Designing a minibinder against a bacterial glutaredoxin domain

A leucine on one of the target's helices sits amid a mostly nonpolar patch, flanked by acidic side chains and loops. This site, on a bacterial glutaredoxin domain-containing protein, is the subject of an 83-residue helical minibinder design. All the structures and outcomes here are model predictions, and none comes from an experiment.

Target sequence: MLKLEYNMKKIILFGKEDCGLCQGWKKKFENFSIPFSYFDIDDADNLTEFTLLGLTKIPTIIIGDKKFEGIKPSELSIDEIKKIIGI

Starting binder sequence: QARLRRLRSRRALRRAVVRLAVLTAKDNLRQYARRYGGRTAMSAADFDRIVEQVVDVVQEQVGDVDRSEIKPIVAEVLRIILR

In silico complex, binder last:
Amino acid sequence: MLKLEYNMKKIILFGKEDCGLCQGWKKKFENFSIPFSYFDIDDADNLTEFTLLGLTKIPTIIIGDKKFEGIKPSELSIDEIKKIIGI
Amino acid sequence: QARLRRLRSRRALRRAVVRLAVLTAKDNLRQYARRYGGRTAMSAADFDRIVEQVVDVVQEQVGDVDRSEIKPIVAEVLRIILR
């Protein structure tokens, strides 16, 4: 268990508090106990990094080198996410 | 090696431009919202004026970057915030 967790790709979510799709993703990850880091782009430093990464849409999910811009919870299943992160 | 240092220097400069654009845009949009009562739809003329105001601030403080490099960054940052 612990070795697999240390080898898992990290999930990054860029979003906003008043973004319904972003909150949908947070709940989806939480409900399925999938660890993720959340970055609110209302924070200036987070928006700076978001812009430097060339991103323009939220929610954006980053897993390893894969970026899913403007993605709805229905467009990427938990099973697909588990496959990408290696579990 | 001199080429690698120039690339690192250009990355640092771009980061400084983007960070200043973000801070300045947020400040200008807060002032706009306060003046015009919240989330009133922004006219194209007001958007363009705010772009130019933010670009002026960024160019004044960063100095070594052409306005032509700053303006697209400022416009995109404003679009992201306003969405």

That leucine is the target's Leu47, initially touched by the binder's Val22 and Ile81. On binder helix 1, Arg15 and Arg19 form salt bridges with the target's Glu49 and Asp45, Val18 rests on Thr48, Thr51 and Leu52, and Lys26 reaches Asp42. Helix 3 and the tail meet the target's Phe50 and Thr56. Replacements always refer to the binder, and each variant is compared with the current lead, at first the starting design.

What does Asp46Glu/Ile81Leu do, in helices 2 and 3?

Result: Predicted affinity is essentially unchanged, so the starting design stays. Neither acid at position 46 has a lasting contact with the target. Leu81 lies against the target's Leu47 as isoleucine does, suggesting that either hydrophobic shape can serve.

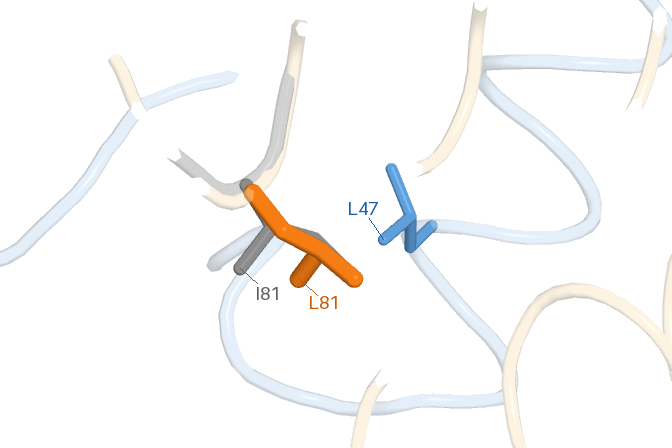
Ile81Leu beside the target's Leu47, with the old side chain in gray, the new one in orange and target residues in blue. Dashes in these pictures mark polar contacts in a single prediction; the description keeps to bonds found in a majority of the models.

How does Lys26Met/Ile73Val fare, in helices 1 and 3?

Result: It comes out far behind in the prediction and is dropped. Lys26 hydrogen-bonds to the backbone of the target's Asp42 and touches Ala44, while Ile73 has no regular contact. Methionine cannot make that bond, but the variant has no reliable binding pose, so neither replacement can be singled out.

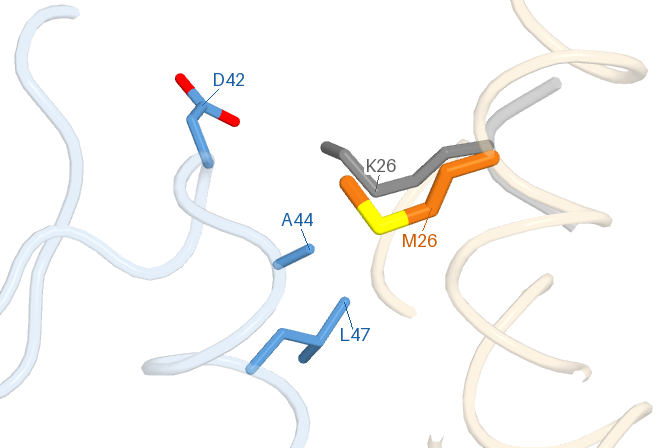
Lys26Met near the target's Asp42, Ala44 and Leu47, with the variant overlaid on the earlier pose.

What about Ile80Thr/Arg83Gln, in helix 3 and the tail?

Result: This pair is expected to enhance affinity and becomes the current lead. Ile80 rests on the target's Phe50 and Thr56, whereas Thr80 touches Leu47 and Phe50 and hydrogen-bonds to the Thr56 backbone. Gln83 keeps arginine's bond to that backbone, adds one to the Ile58 backbone, and nestles against Lys57 and Ile58. Both new side chains plausibly suit a loop with exposed backbone groups, though their shares of the gain cannot be separated.

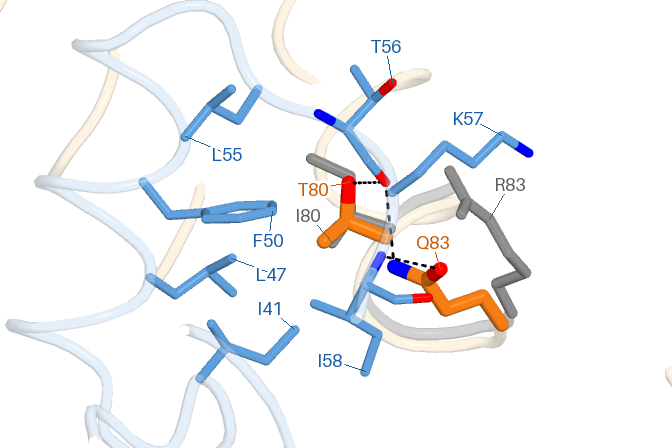
Ile80Thr/Arg83Gln with the target's Leu47, Phe50, Thr56, Lys57 and Ile58.

Next, what follows from Val22Met/Ile81Gln, in helices 1 and 3?

Result: The prediction puts it behind, and the lead stands. Met22 keeps valine's contacts with the target's Ala44 and Leu47 and extends to Asp42, but Gln81 leaves Leu47 and only grazes Lys16. The binder shifts: its Arg11 takes over Glu49 and Leu52 from Arg15, its Arg14 also meets Leu52, and its Val18 loses Thr51. Extra length at 22 or lost hydrophobic contact at 81 could be responsible.

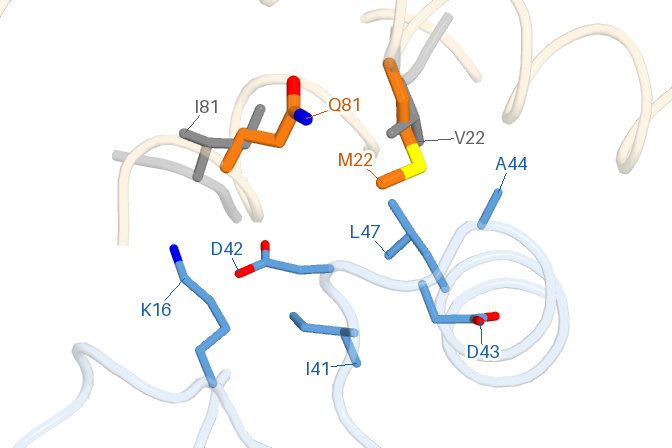
Val22Met/Ile81Gln near the target's Lys16, Asp42, Ala44 and Leu47, with the old binder overlaid on the new pose.

What happens with Thr80Tyr/Ile81Gln, neighbors in helix 3?

Result: It is expected to reduce affinity sharply and is discarded. The model cannot place this binder with confidence. Tyrosine may be too large where threonine fits among the target's Leu47, Phe50 and Thr56, and glutamine again removes a hydrophobic partner for Leu47.

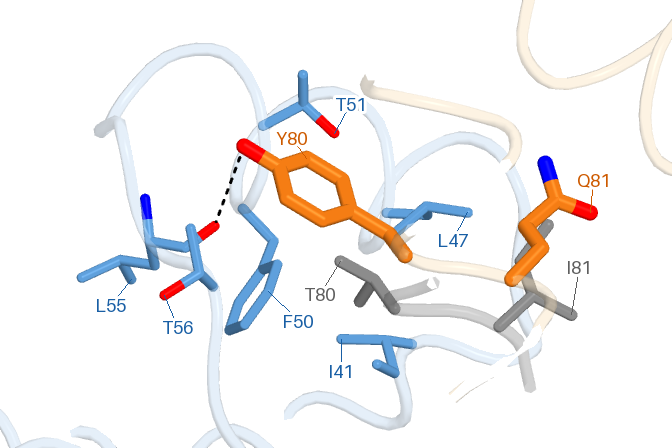
Thr80Tyr/Ile81Gln with the target's Leu47, Phe50, Thr51 and Thr56.

And Leu23Arg/Lys26Met, both in helix 1?

Result: The variant comes out ahead in the prediction and takes over as the current lead. Leu23 only brushes the target's Ala44, while Arg23 lies against it and forms a salt bridge with Asp45. Met26 trades lysine's backbone hydrogen bond for packing across Asp42, Ala44 and Leu47. Charge now meets charge, and a flexible nonpolar chain covers the leucine. Lys26Met also appeared in a variant that fared badly, so its value may depend on the accompanying sequence.

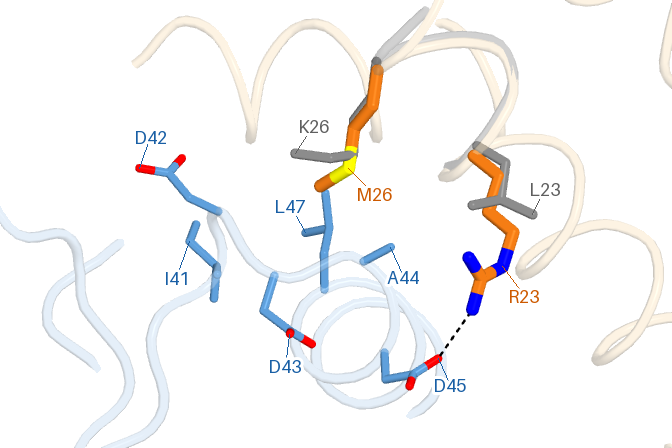
Leu23Arg/Lys26Met with the target's Asp42, Ala44, Asp45 and Leu47.

Where does Val77Ala/Ile81Leu, within helix 3, leave the design?

Result: It falls behind in the prediction and is not kept. Leu81 preserves both the Leu47 contact and a hydrogen bond that the lead now makes from its own backbone to the target's Lys16. Val77 skims the target's Leu47 and Thr51, and alanine skims only Leu47. Since Ile81Leu was tolerated earlier, the smaller residue at 77 is the likelier cause.

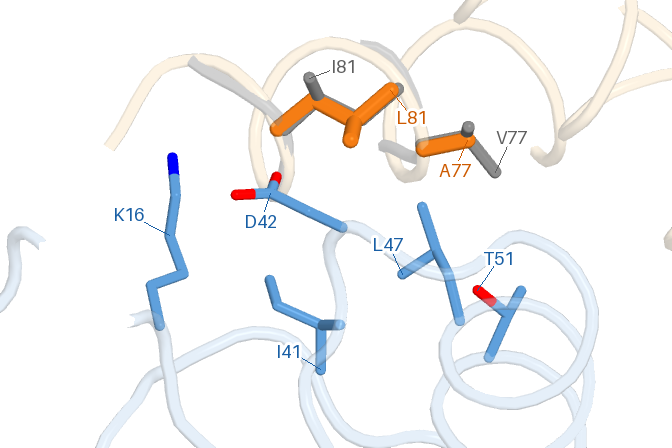
Val77Ala/Ile81Leu with the target's Lys16, Leu47 and Thr51.

What is the effect of Arg23Leu/Val51Ala, in helices 1 and 2?

Result: Expected affinity drops, and the lead is retained. Leucine gives up the salt bridge to the target's Asp45 and scarcely reaches Ala44. The binder's position 51 stays clear of the target either way. The lost arginine contacts may matter, but so may a change in the binder's own packing.

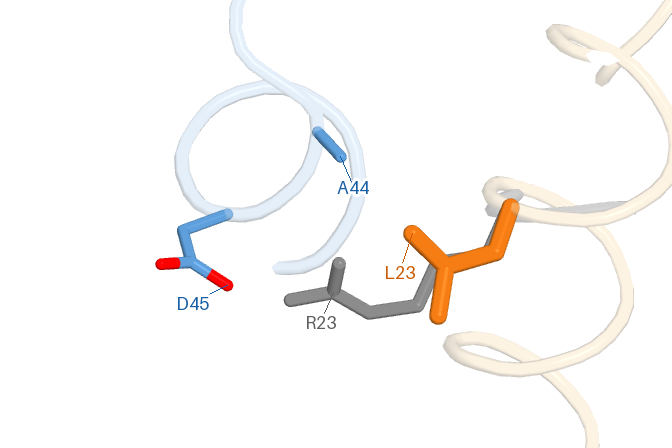
Arg23Leu beside the target's Ala44 and Asp45.

How about Arg15Asn/Met26Leu, along helix 1?

Result: A large loss of affinity is predicted, so both are set aside. Asn15 still touches the target's Leu52 but loses arginine's salt bridge to Glu49. Leu26 retains Ala44 while letting go of Asp42 and Leu47, and the binder's Val18 loses Thr48. Shorter side chains seem to loosen the helix at both ends of its contact strip.

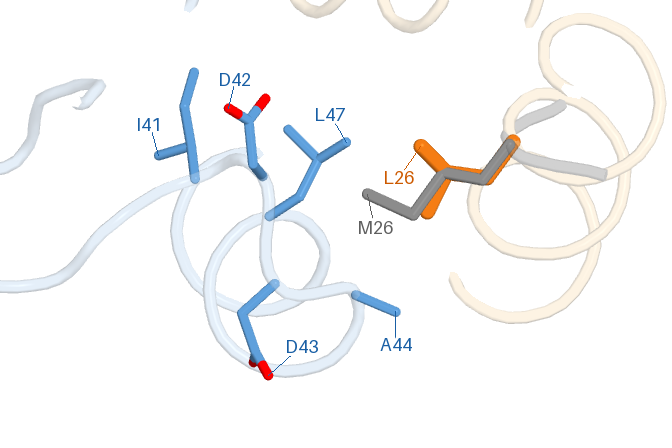
Met26Leu near the target's Asp42, Ala44 and Leu47.

What comes of Arg23Gln/Val77Ile, in helices 1 and 3?

Result: It finishes about level in the prediction, leaving the lead in place. Gln23 lacks the salt bridge to the target's Asp45 and only grazes Ala44, while Ile77 turns valine's faint touch on Thr51 into proper packing. A gain may offset a loss, or both may matter little. Either way, that salt bridge appears dispensable in this combination.

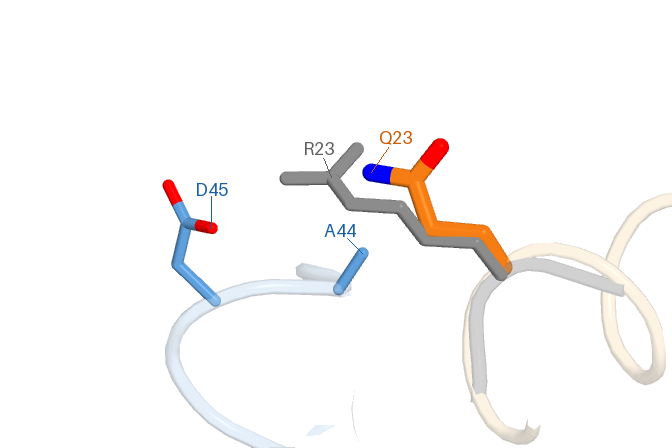
Arg23Gln beside the target's Ala44 and Asp45.

What does the model make of Met26Tyr/Ile81Glu, in helices 1 and 3?

Result: It lands far behind in the prediction and goes no further. No dependable pose emerges. Met26 and Ile81 both cover the target's Leu47 in the lead. A rigid ring may fit poorly there, and glutamate would bring negative charge near both that leucine and the acidic Asp42.

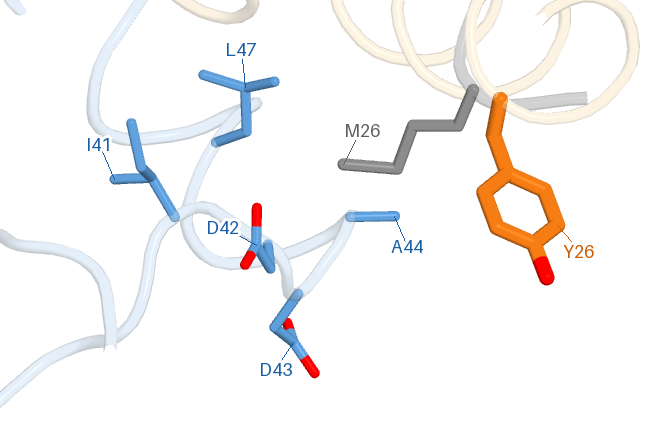
Met26Tyr near the target's Asp42, Ala44 and Leu47, with the variant superimposed on the earlier pose.

And Met26Trp/Ile81Lys, at the same positions?

Result: This variant is expected to reduce affinity greatly and is passed over. Trp26 touches the target's Asp42 but loses Ala44 and Leu47. Lys81 keeps the backbone bond to Lys16 and gains a salt bridge to Asp42, yet it too leaves Leu47. The binder's Thr80 also loses its bond to Thr56. A new charge pair apparently cannot make up for these losses.

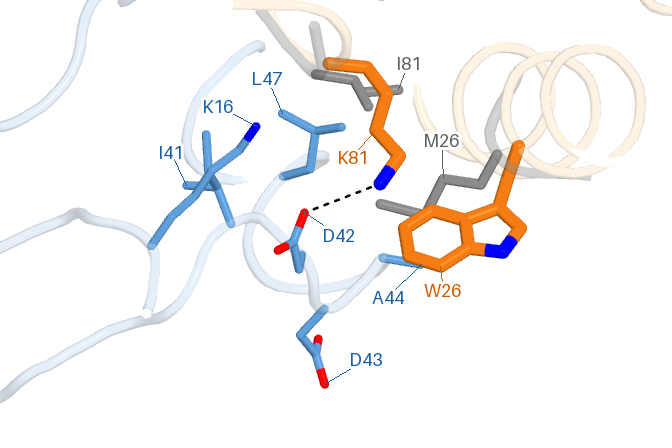
Met26Trp/Ile81Lys with the target's Lys16, Asp42, Ala44 and Leu47.

How does Arg14Ile/Met26Ile, in helix 1, compare?

Result: The prediction places it far behind, and the lead is unchanged. Arg14 only skims the target's Leu52 in the lead, while Met26 spans Asp42, Ala44 and Leu47. Isoleucine is shorter and less helix-friendly than either, but without a trustworthy pose the contacts cannot explain the drop.

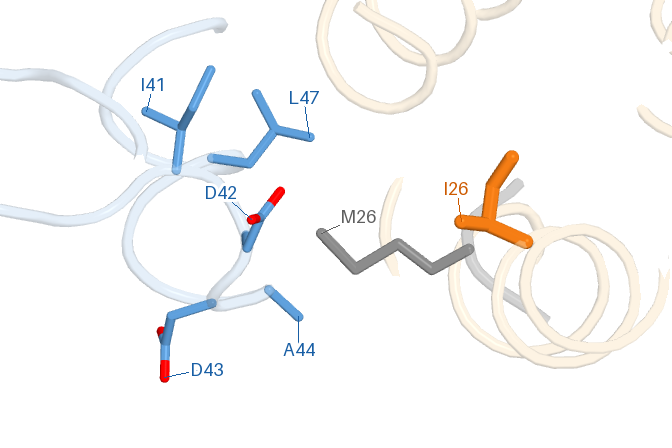
Met26Ile near the target's Asp42, Ala44 and Leu47, with the variant placed on the earlier pose.

What about Met26Ile/Ile81Trp, in helices 1 and 3?

Result: It is expected to reduce affinity and is not carried forward. Ile26 keeps the target's Ala44 and Leu47 but misses Asp42. Trp81 retains the Leu47 and Lys16 contacts and hydrogen-bonds to Asp42, whose backbone also gains a bond from the binder's Arg30. However, the binder's Arg23 slips off Ala44 and its Thr80 loses the Thr56 bond. New contacts on one side seem to come at the expense of the existing fit.

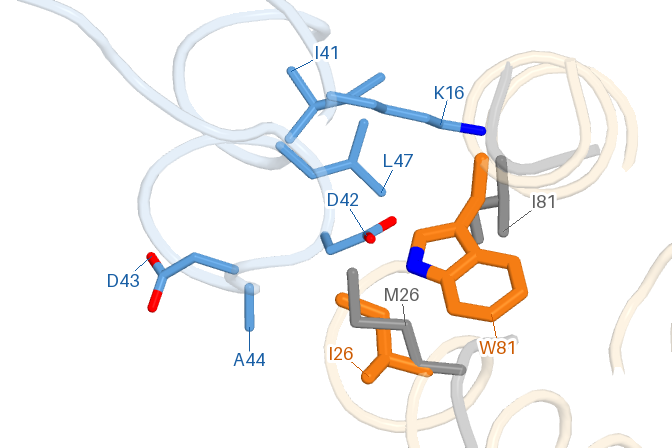
Met26Ile/Ile81Trp with the target's Lys16, Asp42, Ala44 and Leu47.

What happens with Arg15Trp/Val22Gln, both in helix 1?

Result: Predicted affinity falls steeply, and neither is adopted. The binder's placement becomes uncertain. Tryptophan cannot reproduce arginine's salt bridge to the target's Glu49, and glutamine puts a polar group where valine meets Ala44 and Leu47. Either could be costly.

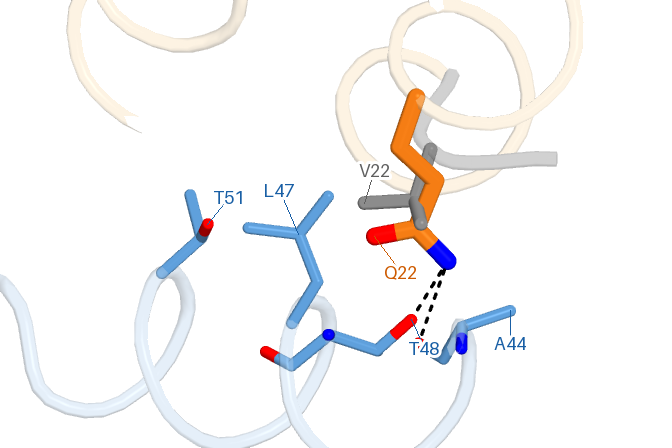
Val22Gln with the target's Ala44, Leu47, Thr48 and Thr51.

And Arg15Tyr/Val22Trp, at those same sites?

Result: It comes out far behind in the prediction, again without a credible pose, and the lead holds. The charge facing the target's Glu49 is gone, and tryptophan probably crowds the space that valine fills against Ala44 and Leu47.

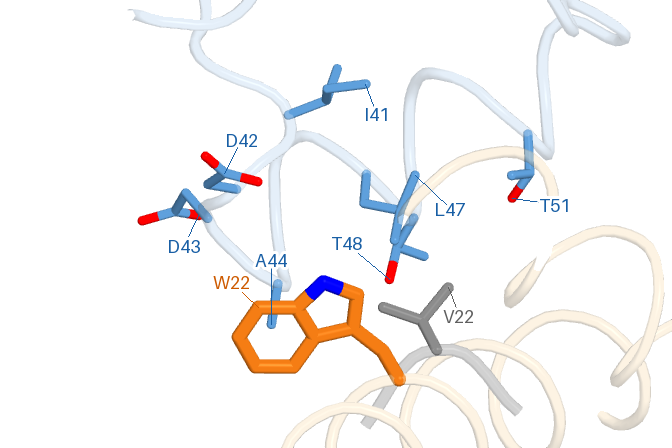
Val22Trp with the target's Asp42, Ala44, Leu47 and Thr48.

What does Glu76Ala/Gln83Phe do, in helix 3 and the tail?

Result: It trails the lead in the prediction and is left aside. Ala76 loses glutamate's contact with the target's Thr56. Phe83 sheds all of glutamine's contacts, including the bonds to the Thr56 and Ile58 backbone, packing on Lys57 and Ile58, and a bond from its own backbone to Lys16. The binder's Val77 settles onto Thr51, apparently too little to compensate for releasing the loop.

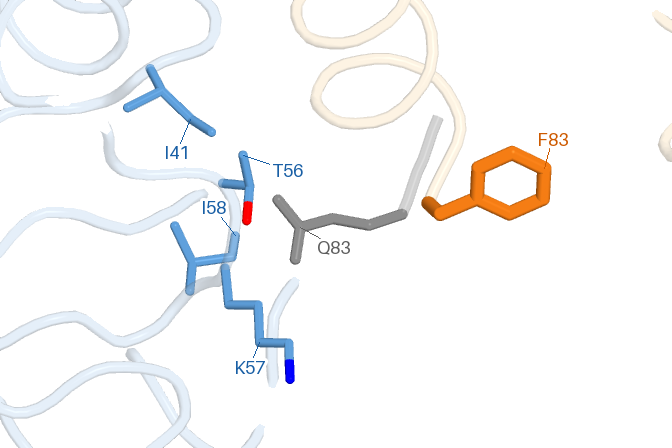
Gln83Phe near the target's Thr56, Lys57 and Ile58.

The best design overall carries Leu23Arg/Lys26Met/Ile80Thr/Arg83Gln. It comes out far ahead of the start in the prediction, and its interface is modelled with confidence.

Final binder sequence: QARLRRLRSRRALRRAVVRLAVRTAMDNLRQYARRYGGRTAMSAADFDRIVEQVVDVVQEQVGDVDRSEIKPIVAEVLRTILQ

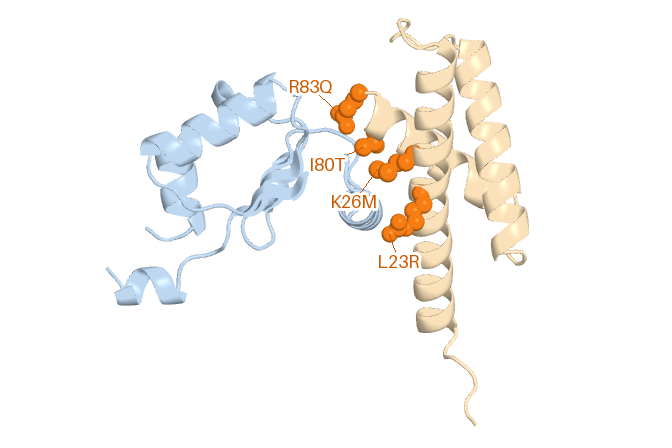
The whole final complex, with the target in pale blue, the binder in pale orange and side chains that differ from the start as orange spheres.

What does this target want from a binder? Because replacements came in pairs, the preferences at single positions are inferences. Around the target's Leu47, the predictions favor nonpolar side chains of moderate size: valine at binder position 22, flexible methionine at 26, and isoleucine or leucine at 81. Val18 extends this surface across the target's Thr48, Thr51 and Leu52, and valine or isoleucine suits position 77.

At the acidic edge, the predictions favor Arg15 opposite the target's Glu49. Arg23 suits Asp45, although glutamine does about as well when paired with Ile77. Along the target's loop from Thr56 to Ile58, they favor Thr80 and Gln83, neutral polar residues that hydrogen-bond to its backbone, with Glu76 resting alongside.

The predictions argue against aromatic rings at 22, 26, 80, 81 and 83, polar or charged residues at 81, shorter branched chains at 26, alanine at 77, and removing the charge at 15. They favor keeping Leu47 covered and the loop bonded over adding a salt bridge or hydrogen bond at their expense.